# Side-chain changes in a nanobody designed against a DUF2922 protein

The starting design was a 125-residue nanobody (VHH) modelled against a DUF2922 domain-containing protein from Methylobacterium tardum.

Target: MAYKITFRKGKRVSATKLWPCDLEAAIAHARAQLPLQRDQSGATSVSVTCERTGDVVFTCTEQPESLGV

Starting design: QVQLVESGGGSVQAGGSLRLSCAASGTGFRITSMGWFRQAPGKEREGVAALDTDDGNTYYADSVKGRFTVSLDNAKNTVYLQMNSLKPEDTALYYCAAMARRLGSSSDDDDPTYWGQGTQVTVSA

Structure prediction before any mutation:
Amino acid sequence: MAYKITFRKGKRVSATKLWPCDLEAAIAHARAQLPLQRDQSGATSVSVTCERTGDVVFTCTEQPESLGV
Amino acid sequence: QVQLVESGGGSVQAGGSLRLSCAASGTGFRITSMGWFRQAPGKEREGVAALDTDDGNTYYADSVKGRFTVSLDNAKNTVYLQMNSLKPEDTALYYCAAMARRLGSSSDDDDPTYWGQGTQVTVSA
């Protein structure tokens, strides 16, 4: 089973990863990587897609603890 | 465009070692992750190992942890899979896969997945 992890700045894709792991591990990697992608590419969100079906199975927008939103 | 060329497969006795290579070639792209998959006859394809090229983090399937190591040579755009302590159960067709971003891209679409042709690994008892 593989998942695509897609980072976006708004609607624009900034990076995509292929992660050959279970869903829980893919989500954990997506969350851990988002701060780096924000710093490198300005990413504001991440999604996890089942590579086989194309279904989006997880989405997270930047700043789980909002400071000044 | 991106082309992936795999090498290093072969036959080995149980307990032996092999090193697979996957070289990415082409211009106008940046590799964002690389991974290894395998498929044994009559089974579904499974993920083996992956490396995130942005932070160097790695993933290994439980069945290969401690025996397989994925590594990257940035200068050559080549990922390796070092397979030690091989078992007959590791017999499979091994595929390299990569995600690559076209330089200067501003697309809303996900990057395409690139696959190698596969290299056979056979482990005899």
């Amino acid at each position: 089973m593989a998942y695509k992890i897609t980072f976006r700045k708004g609607k624009r894709v900034s990076a995509t990863k292929l992660w050959p792991c279970d869903l829980e591990a893919a989500i954990a990697h997506a969350r851990a990587q988002l701060p780096l992608q924000r710093d490198q590419s300005g990413a504001t969100s991440v999604s996890v897609t089942c590579e086989r079906t194309g279904d989006v199975v997880f989405t997270c927008t930047e700043q789980p603890e909002s400071l000044g939103v | 465009q991106v082309q992936l060329v795999e090498s290093g497969g072969g036959s080995v006795q149980a307990g032996g070692s092999l090193r697979l290579s996957c070289a990415a070639s082409g211009t106008g792209f940046r590799i964002t992750s690389m991974g290894w998959f395998r498929q044994a006859p009559g089974k579904e394809r499974e993920g083996v190992a992956a490396l995130d090229t942005d932070d160097g983090n790695t993933y290994y399937a439980d069945s290969v942890k401690g025996r397989f190591t994925v590594s990257l040579d940035n200068a050559k755009n080549t990922v390796y899979l070092q397979m030690n302590s091989l078992k007959p159960e590791d017999t499979a067709l091994y595929y390299c896969a990569a995600m690559a971003r076209r330089l200067g891209s501003s697309s809303d679409d996900d990057d395409p997945t690139y696959w190698g042709q596969g290299t056979q690994v056979t482990v005899s008892a």

Numbering is sequential along each chain and follows no antibody scheme. All structures and binding outcomes came from a prediction model, and none was measured.

The binder lay along the target's R12–W19 strand. In CDR1, T32 and S33 hydrogen-bonded to that strand's backbone. In CDR2, D52 and D54 formed salt bridges with target K17, and the loop reached the target helix at H29, Q33 and Q37. CDR3 covered target V13 and T16 and extended to K4, T6 and R8, while framework F37 rested on target L18 and P20.

## Candidate 1

With T32V, S33K and D110E, predicted binding was reduced. No reliable pose emerged. Valine lacks the hydroxyl of T32, and lysine would put a long cation beside target K17, so either may have disturbed the CDR1 contacts.

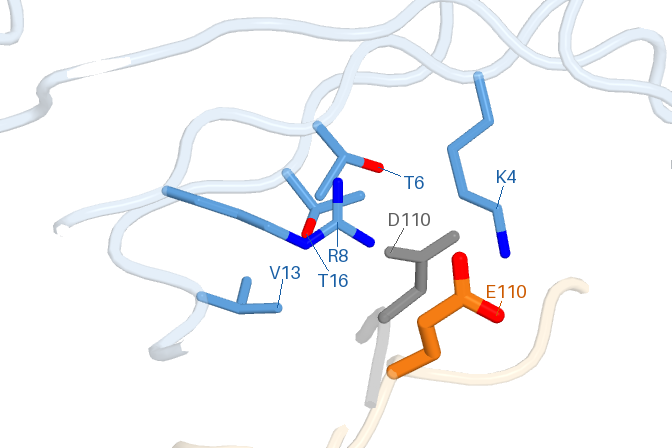
D110E near target T6 and R8, with the old side chain gray, the new one orange and target residues blue. Dashes in these pictures mark polar contacts in a single prediction; the text follows the consensus of the predictions, so the two can differ.

## Candidate 2

D52N, R101L and D111N were predicted to weaken binding. The model could not place this variant confidently. Asparagine cannot reproduce the salt bridge from D52 to target K17, but the three changes could not be separated.

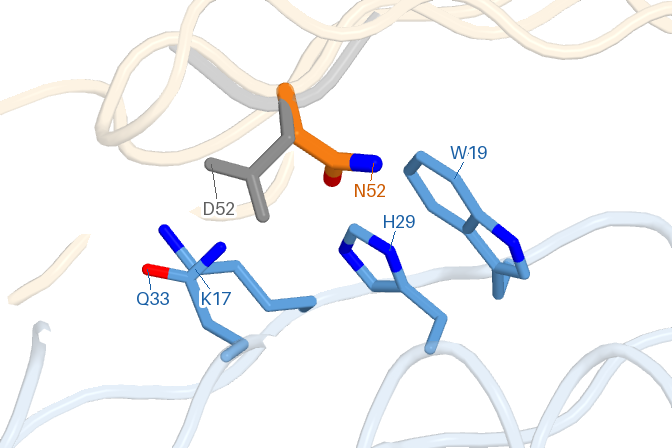
D52N, laid onto the earlier design's pose, with target K17, W19, H29 and Q33.

## Candidate 3

The variant carrying S33Y, S107F and D110V was less likely to bind, by the model. Its pose was uncertain. Tyrosine may have been too bulky where S33 approached the backbone of target L18, and valine removed the charge that had paired with target R8.

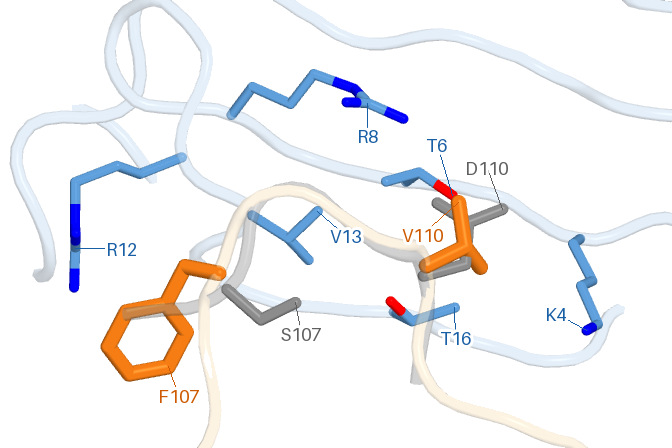
D110V and S107F with target T6, R8, R12 and V13.

## Candidate 4

N57Q, D109F and D111Y left predicted binding essentially unchanged. Q57 reached target H29, and Y111 traded hydrogen bonds to target T16 for packing on V13 and T16. F109 found no stable partner, and binder R101 and S107 lost their bonds to target V13. Gains and losses apparently balanced, so the starting design remained the running best.

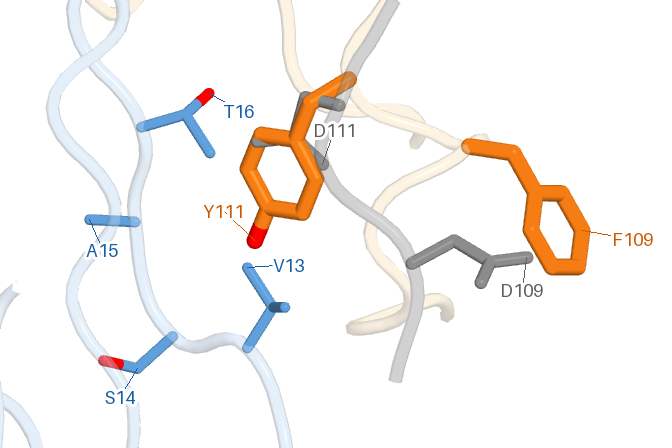
D111Y and D109F beside target V13 to T16.

## Candidate 5

Predicted affinity was lower with L51F, D111I and T113N. No dependable pose was found. Isoleucine removed the carboxylate facing target T16, but so had tyrosine without a net penalty. Binder L51 and T113 had only grazed the target, leaving the result unexplained by contacts.

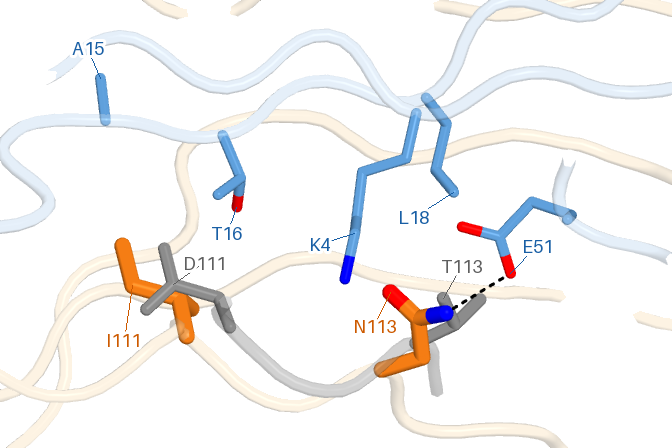
D111I and T113N with target K4, T16, L18 and E51.

## Candidate 6

Y59Q, R101D and S107N made no appreciable difference to predicted binding, and were not carried forward. Q59 stayed on target W19 and C21, exchanging P20 for A25. D101 and N107 no longer hydrogen-bonded to target V13, again suggesting that those bonds were dispensable in this background.

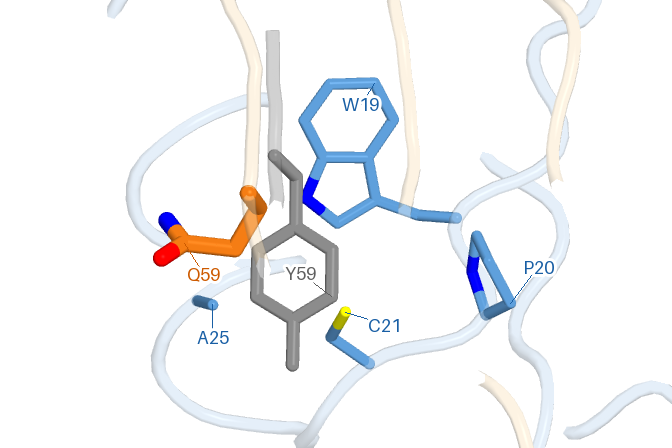
Y59Q with target W19, P20, C21 and A25.

## Candidate 7

D52W, M99V and T113V were predicted to strengthen binding greatly, and this candidate became the running best. W52 gave up the aspartate's salt bridge and helix hydrogen bonds, but packed against target I5, F7, K17, H29 and Q33 and hydrogen-bonded to the L18 backbone. The large indole seemed suited to this partly nonpolar site between strands and helix.

V99 retained target T16 and L18, V113 settled onto target K4, L18 and E51, and binder S33 and A50 also gained packing on L18. This added burial probably outweighed the lost bonds from binder D54 and D55 to the helix.

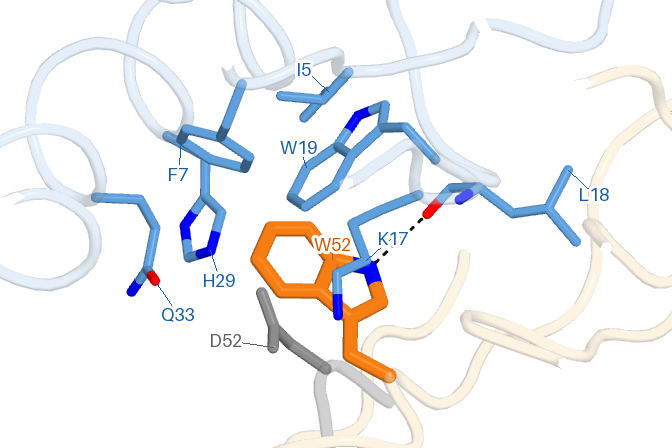
D52W among target I5, F7, K17, L18, H29 and Q33.

## Candidate 8

S33I, W52E and A97F made the design far less likely to bind, by the model. No convincing pose remained. Glutamate could not replace the indole's packing on target I5 and F7, and the larger residues at binder positions 33 and 97 may have crowded target L18.

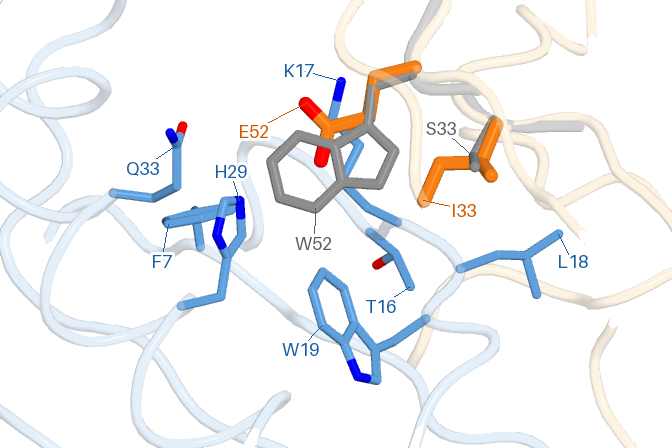
W52E and S33I, laid onto the earlier design's pose, with target F7, K17, L18 and H29.

## Candidate 9

After D54Y, A97Y and R101E, predicted binding was sharply reduced. The complex could not be modelled with confidence. Tyrosine removed the charge pairing D54 with target K17, and an aromatic ring again replaced the small A97 beside target L18. Either could have contributed.

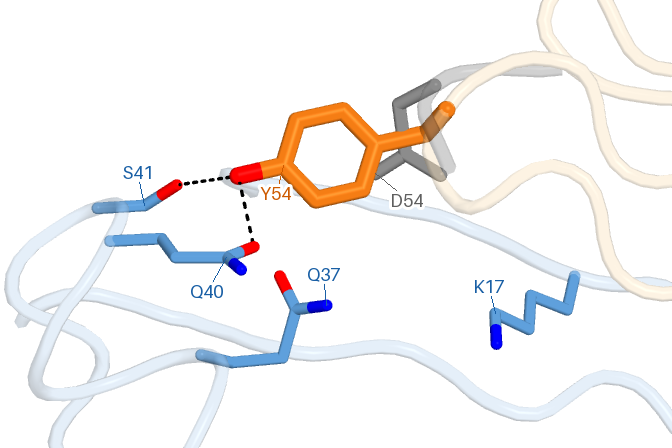
D54Y with target K17, Q37, Q40 and S41.

## Candidate 10

T32D, D109E and D110P raised predicted affinity and were carried into a new running best. D32 preserved the hydrogen bonds to target T16 and K17 and added packing on A15 and K17, with a charge plausibly suited to that lysine. P110 still packed on target T6 but lost the aspartate's bonds to K4 and T6; its ring may have stiffened CDR3. E109 remained peripheral. Binder R45 gained a salt bridge to target E51, while binder W115 lost its hydrogen bond there.

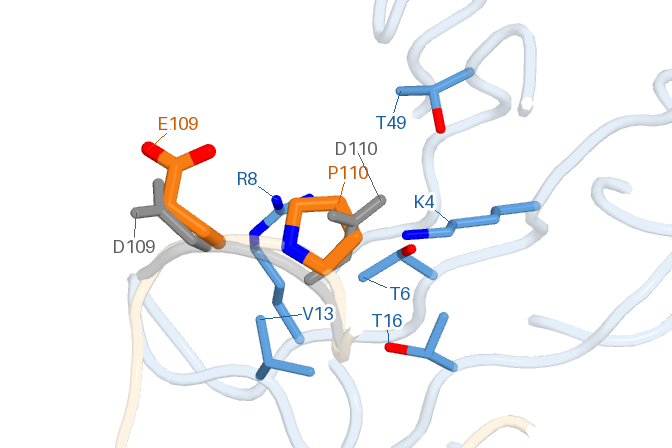
D110P and D109E with target K4, T6, R8 and V13.

## Candidate 11

The combination of Y59L, S107M and D108V was far inferior by the score. L59 held target W19 and P20 but lost the tyrosine's packing and hydrogen bond with H29. V108 lost the backbone bond to target R8, whereas M107 kept the one to V13. The D32 bond to target K17 and the R45 salt bridge also vanished, suggesting wider loosening.

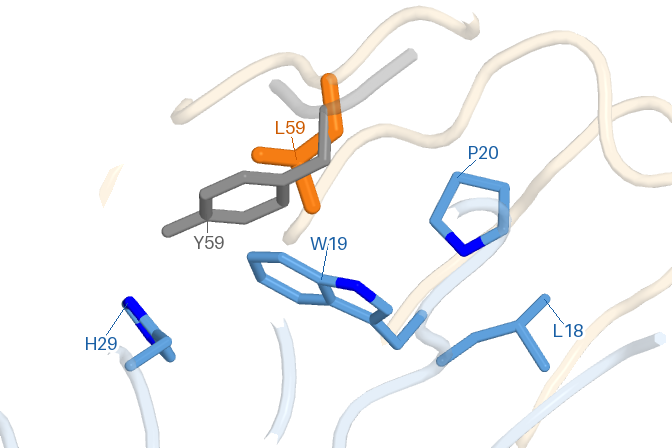
Y59L with target L18, W19, P20 and H29.

## Candidate 12

Predicted binding was reduced by D32L, W52D and S106T. Restoring D52 recovered its salt bridge to target K17 and the CDR2 hydrogen bonds to the helix, but forfeited packing on I5 and F7. L32 lost the bond to the target T16 backbone, and T106 packed on target R12. The result was consistent with burial mattering more than polar bonds at position 52.

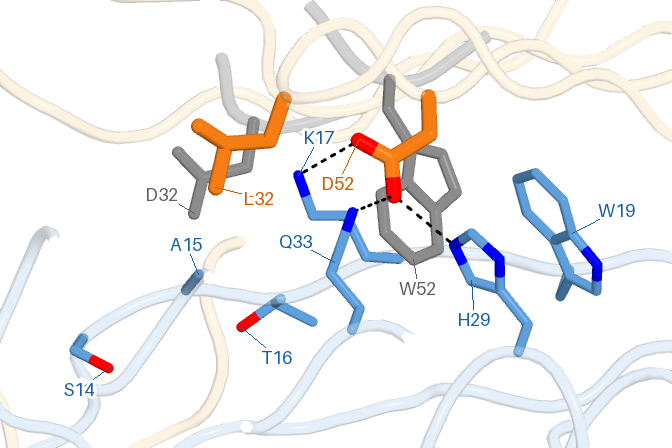
W52D and D32L with target T16, K17, H29 and Q33.

## Candidate 13

V99Q, R101L and S106W were predicted to weaken binding severely. The model settled on no clear pose. Glutamine put a polar amide where valine had met target L18, which may have been costly, and leucine could not replicate arginine's hydrogen bonding near target V13 and S14.

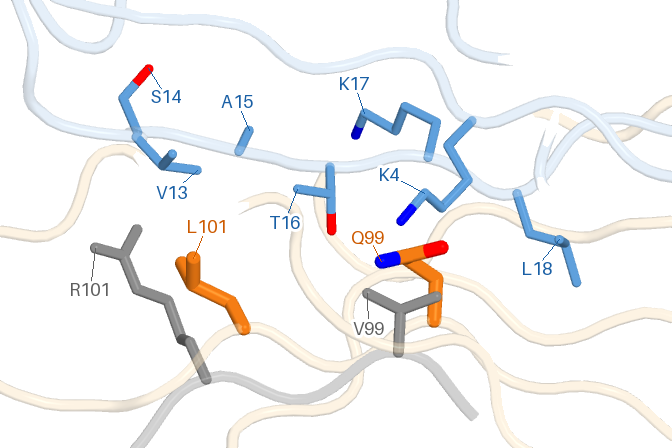
V99Q and R101L with target V13, S14, T16 and L18.

## Candidate 14

With D32Y, S33R and D108I, predicted affinity was much lower. No trustworthy pose was obtained. Both CDR1 changes added bulk against the target strand, and arginine brought positive charge near target K17. Every replacement of S33 had coincided with an uncertain pose, though none was tested alone.

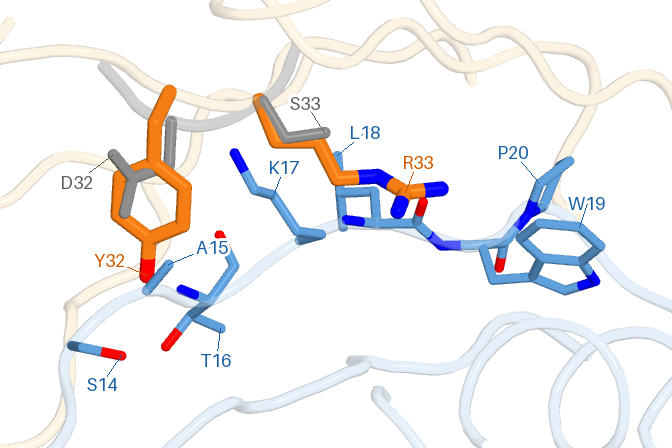
S33R and D32Y, laid onto the earlier design's pose, beside target A15 to L18.

## Candidate 15

D32E, R101I and S107Q gave a design inferior by the score. The longer E32 formed a salt bridge with target K17 but lost the bond to the T16 backbone. I101 gave up the hydrogen bonds to target V13 and S14, and binder W52 left target F7. New packing of Q107 on target V13 apparently did not compensate.

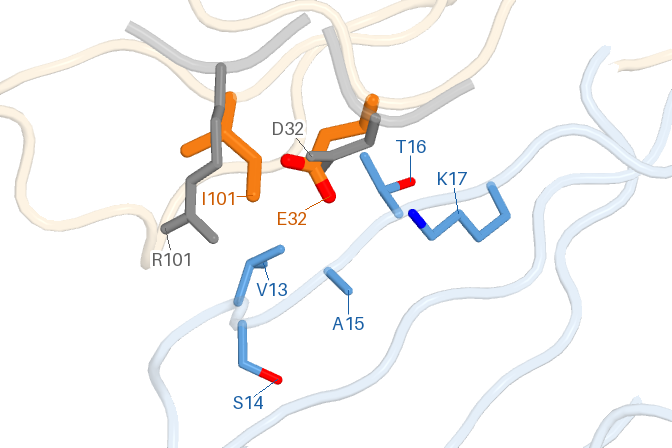
D32E and R101I along target V13 to K17.

## Candidate 16

Y59D, R101K and D111N left the design much less likely to bind, by the model. D59 paired with target K17 but abandoned H29. K101 made no lasting contact, and N111 kept only part of the aspartate's hold on target T16. Binder W52 lost target I5, so the neighbouring interface may have shifted too.

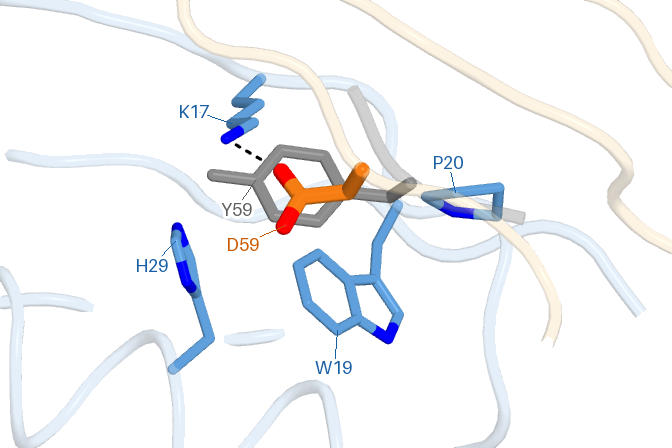
Y59D with target K17, W19, P20 and H29.

## Candidate 17

D54M, Y59K and D111F lowered predicted affinity. M54 lost the salt bridge to target K17, K59 lost target H29, and F111 lost target T16, keeping its backbone bond to K4. These larger or differently charged side chains seemed to offer little in return, and binder W52 again lost target I5.

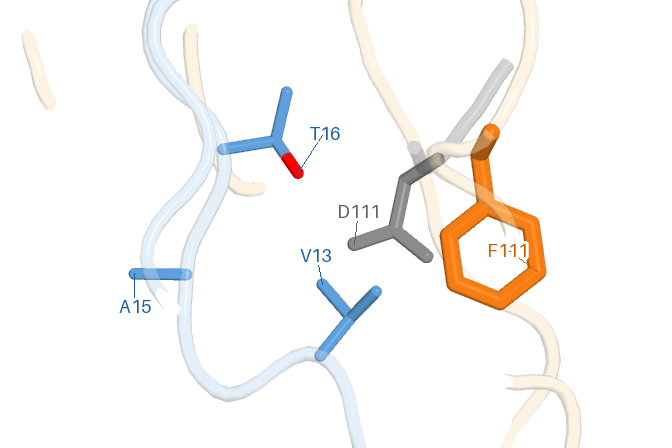
D111F with target V13, A15 and T16.

## Candidate 18

A50M, D54E and D108S were predicted to weaken binding. M50 added packing on target P20, and E54 kept the K17 salt bridge while reaching target Q37. However, S108 lost target K11, binder D32 and S33 each lost an interaction with target K17, and the R45 salt bridge disappeared. The longer side chains may have displaced CDR1.

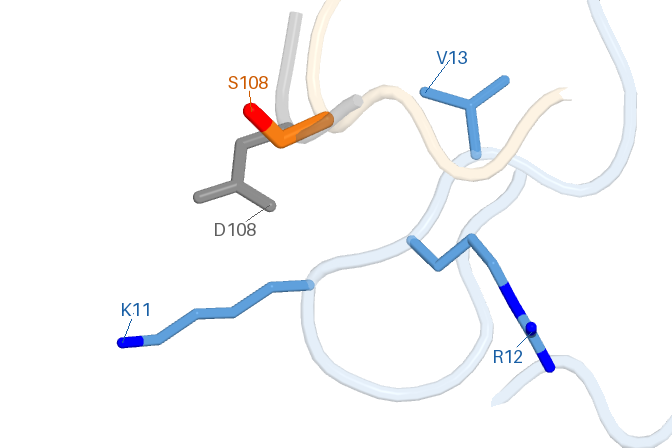
D108S with target K11, R12 and V13.

## Final design and the target's preferences

Candidate 10 was the best overall, carrying T32D, D52W, M99V, D109E, D110P and T113V. Its predicted binding was much improved over the start, although the modelled interface was only moderately confident.

Final design: QVQLVESGGGSVQAGGSLRLSCAASGTGFRIDSMGWFRQAPGKEREGVAALWTDDGNTYYADSVKGRFTVSLDNAKNTVYLQMNSLKPEDTALYYCAAVARRLGSSSDEPDPVYWGQGTQVTVSA

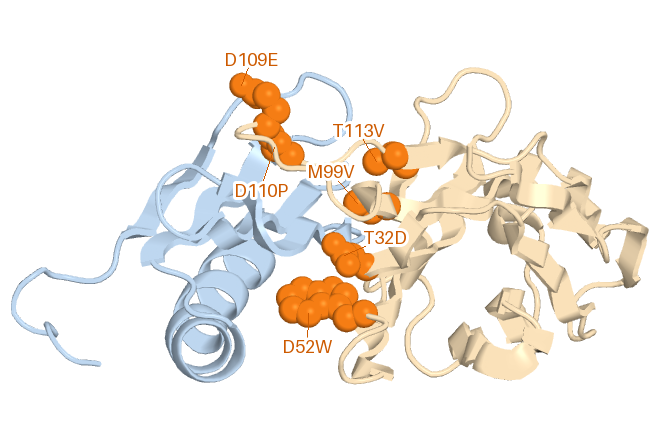
The final complex, with the target pale blue, the binder pale orange and side chains that differ from the start as orange spheres.

Because changes came in groups, preferences at single positions are inferences. The predictions favored tryptophan at binder position 52, against target I5, F7 and the helix, and compact nonpolar residues at 50, 99 and 113 around target L18. Along the target's T16–L18 backbone they favored a short aspartate at 32 and a small serine at 33, with D54 pairing with target K17. In the final background they also favored Y59 against target W19 and H29, R101 and D111 hydrogen-bonding to the strand, and P110 on target T6, although positions 59, 101 and 111 had tolerated changes in the starting design.

The predictions disfavored bulk or positive charge at binder position 33, aromatics at 97, a polar amide at 99, and exchanging W52 for an acid. Extra salt bridges to target K17 did not rescue designs that lost packing or backbone hydrogen bonds.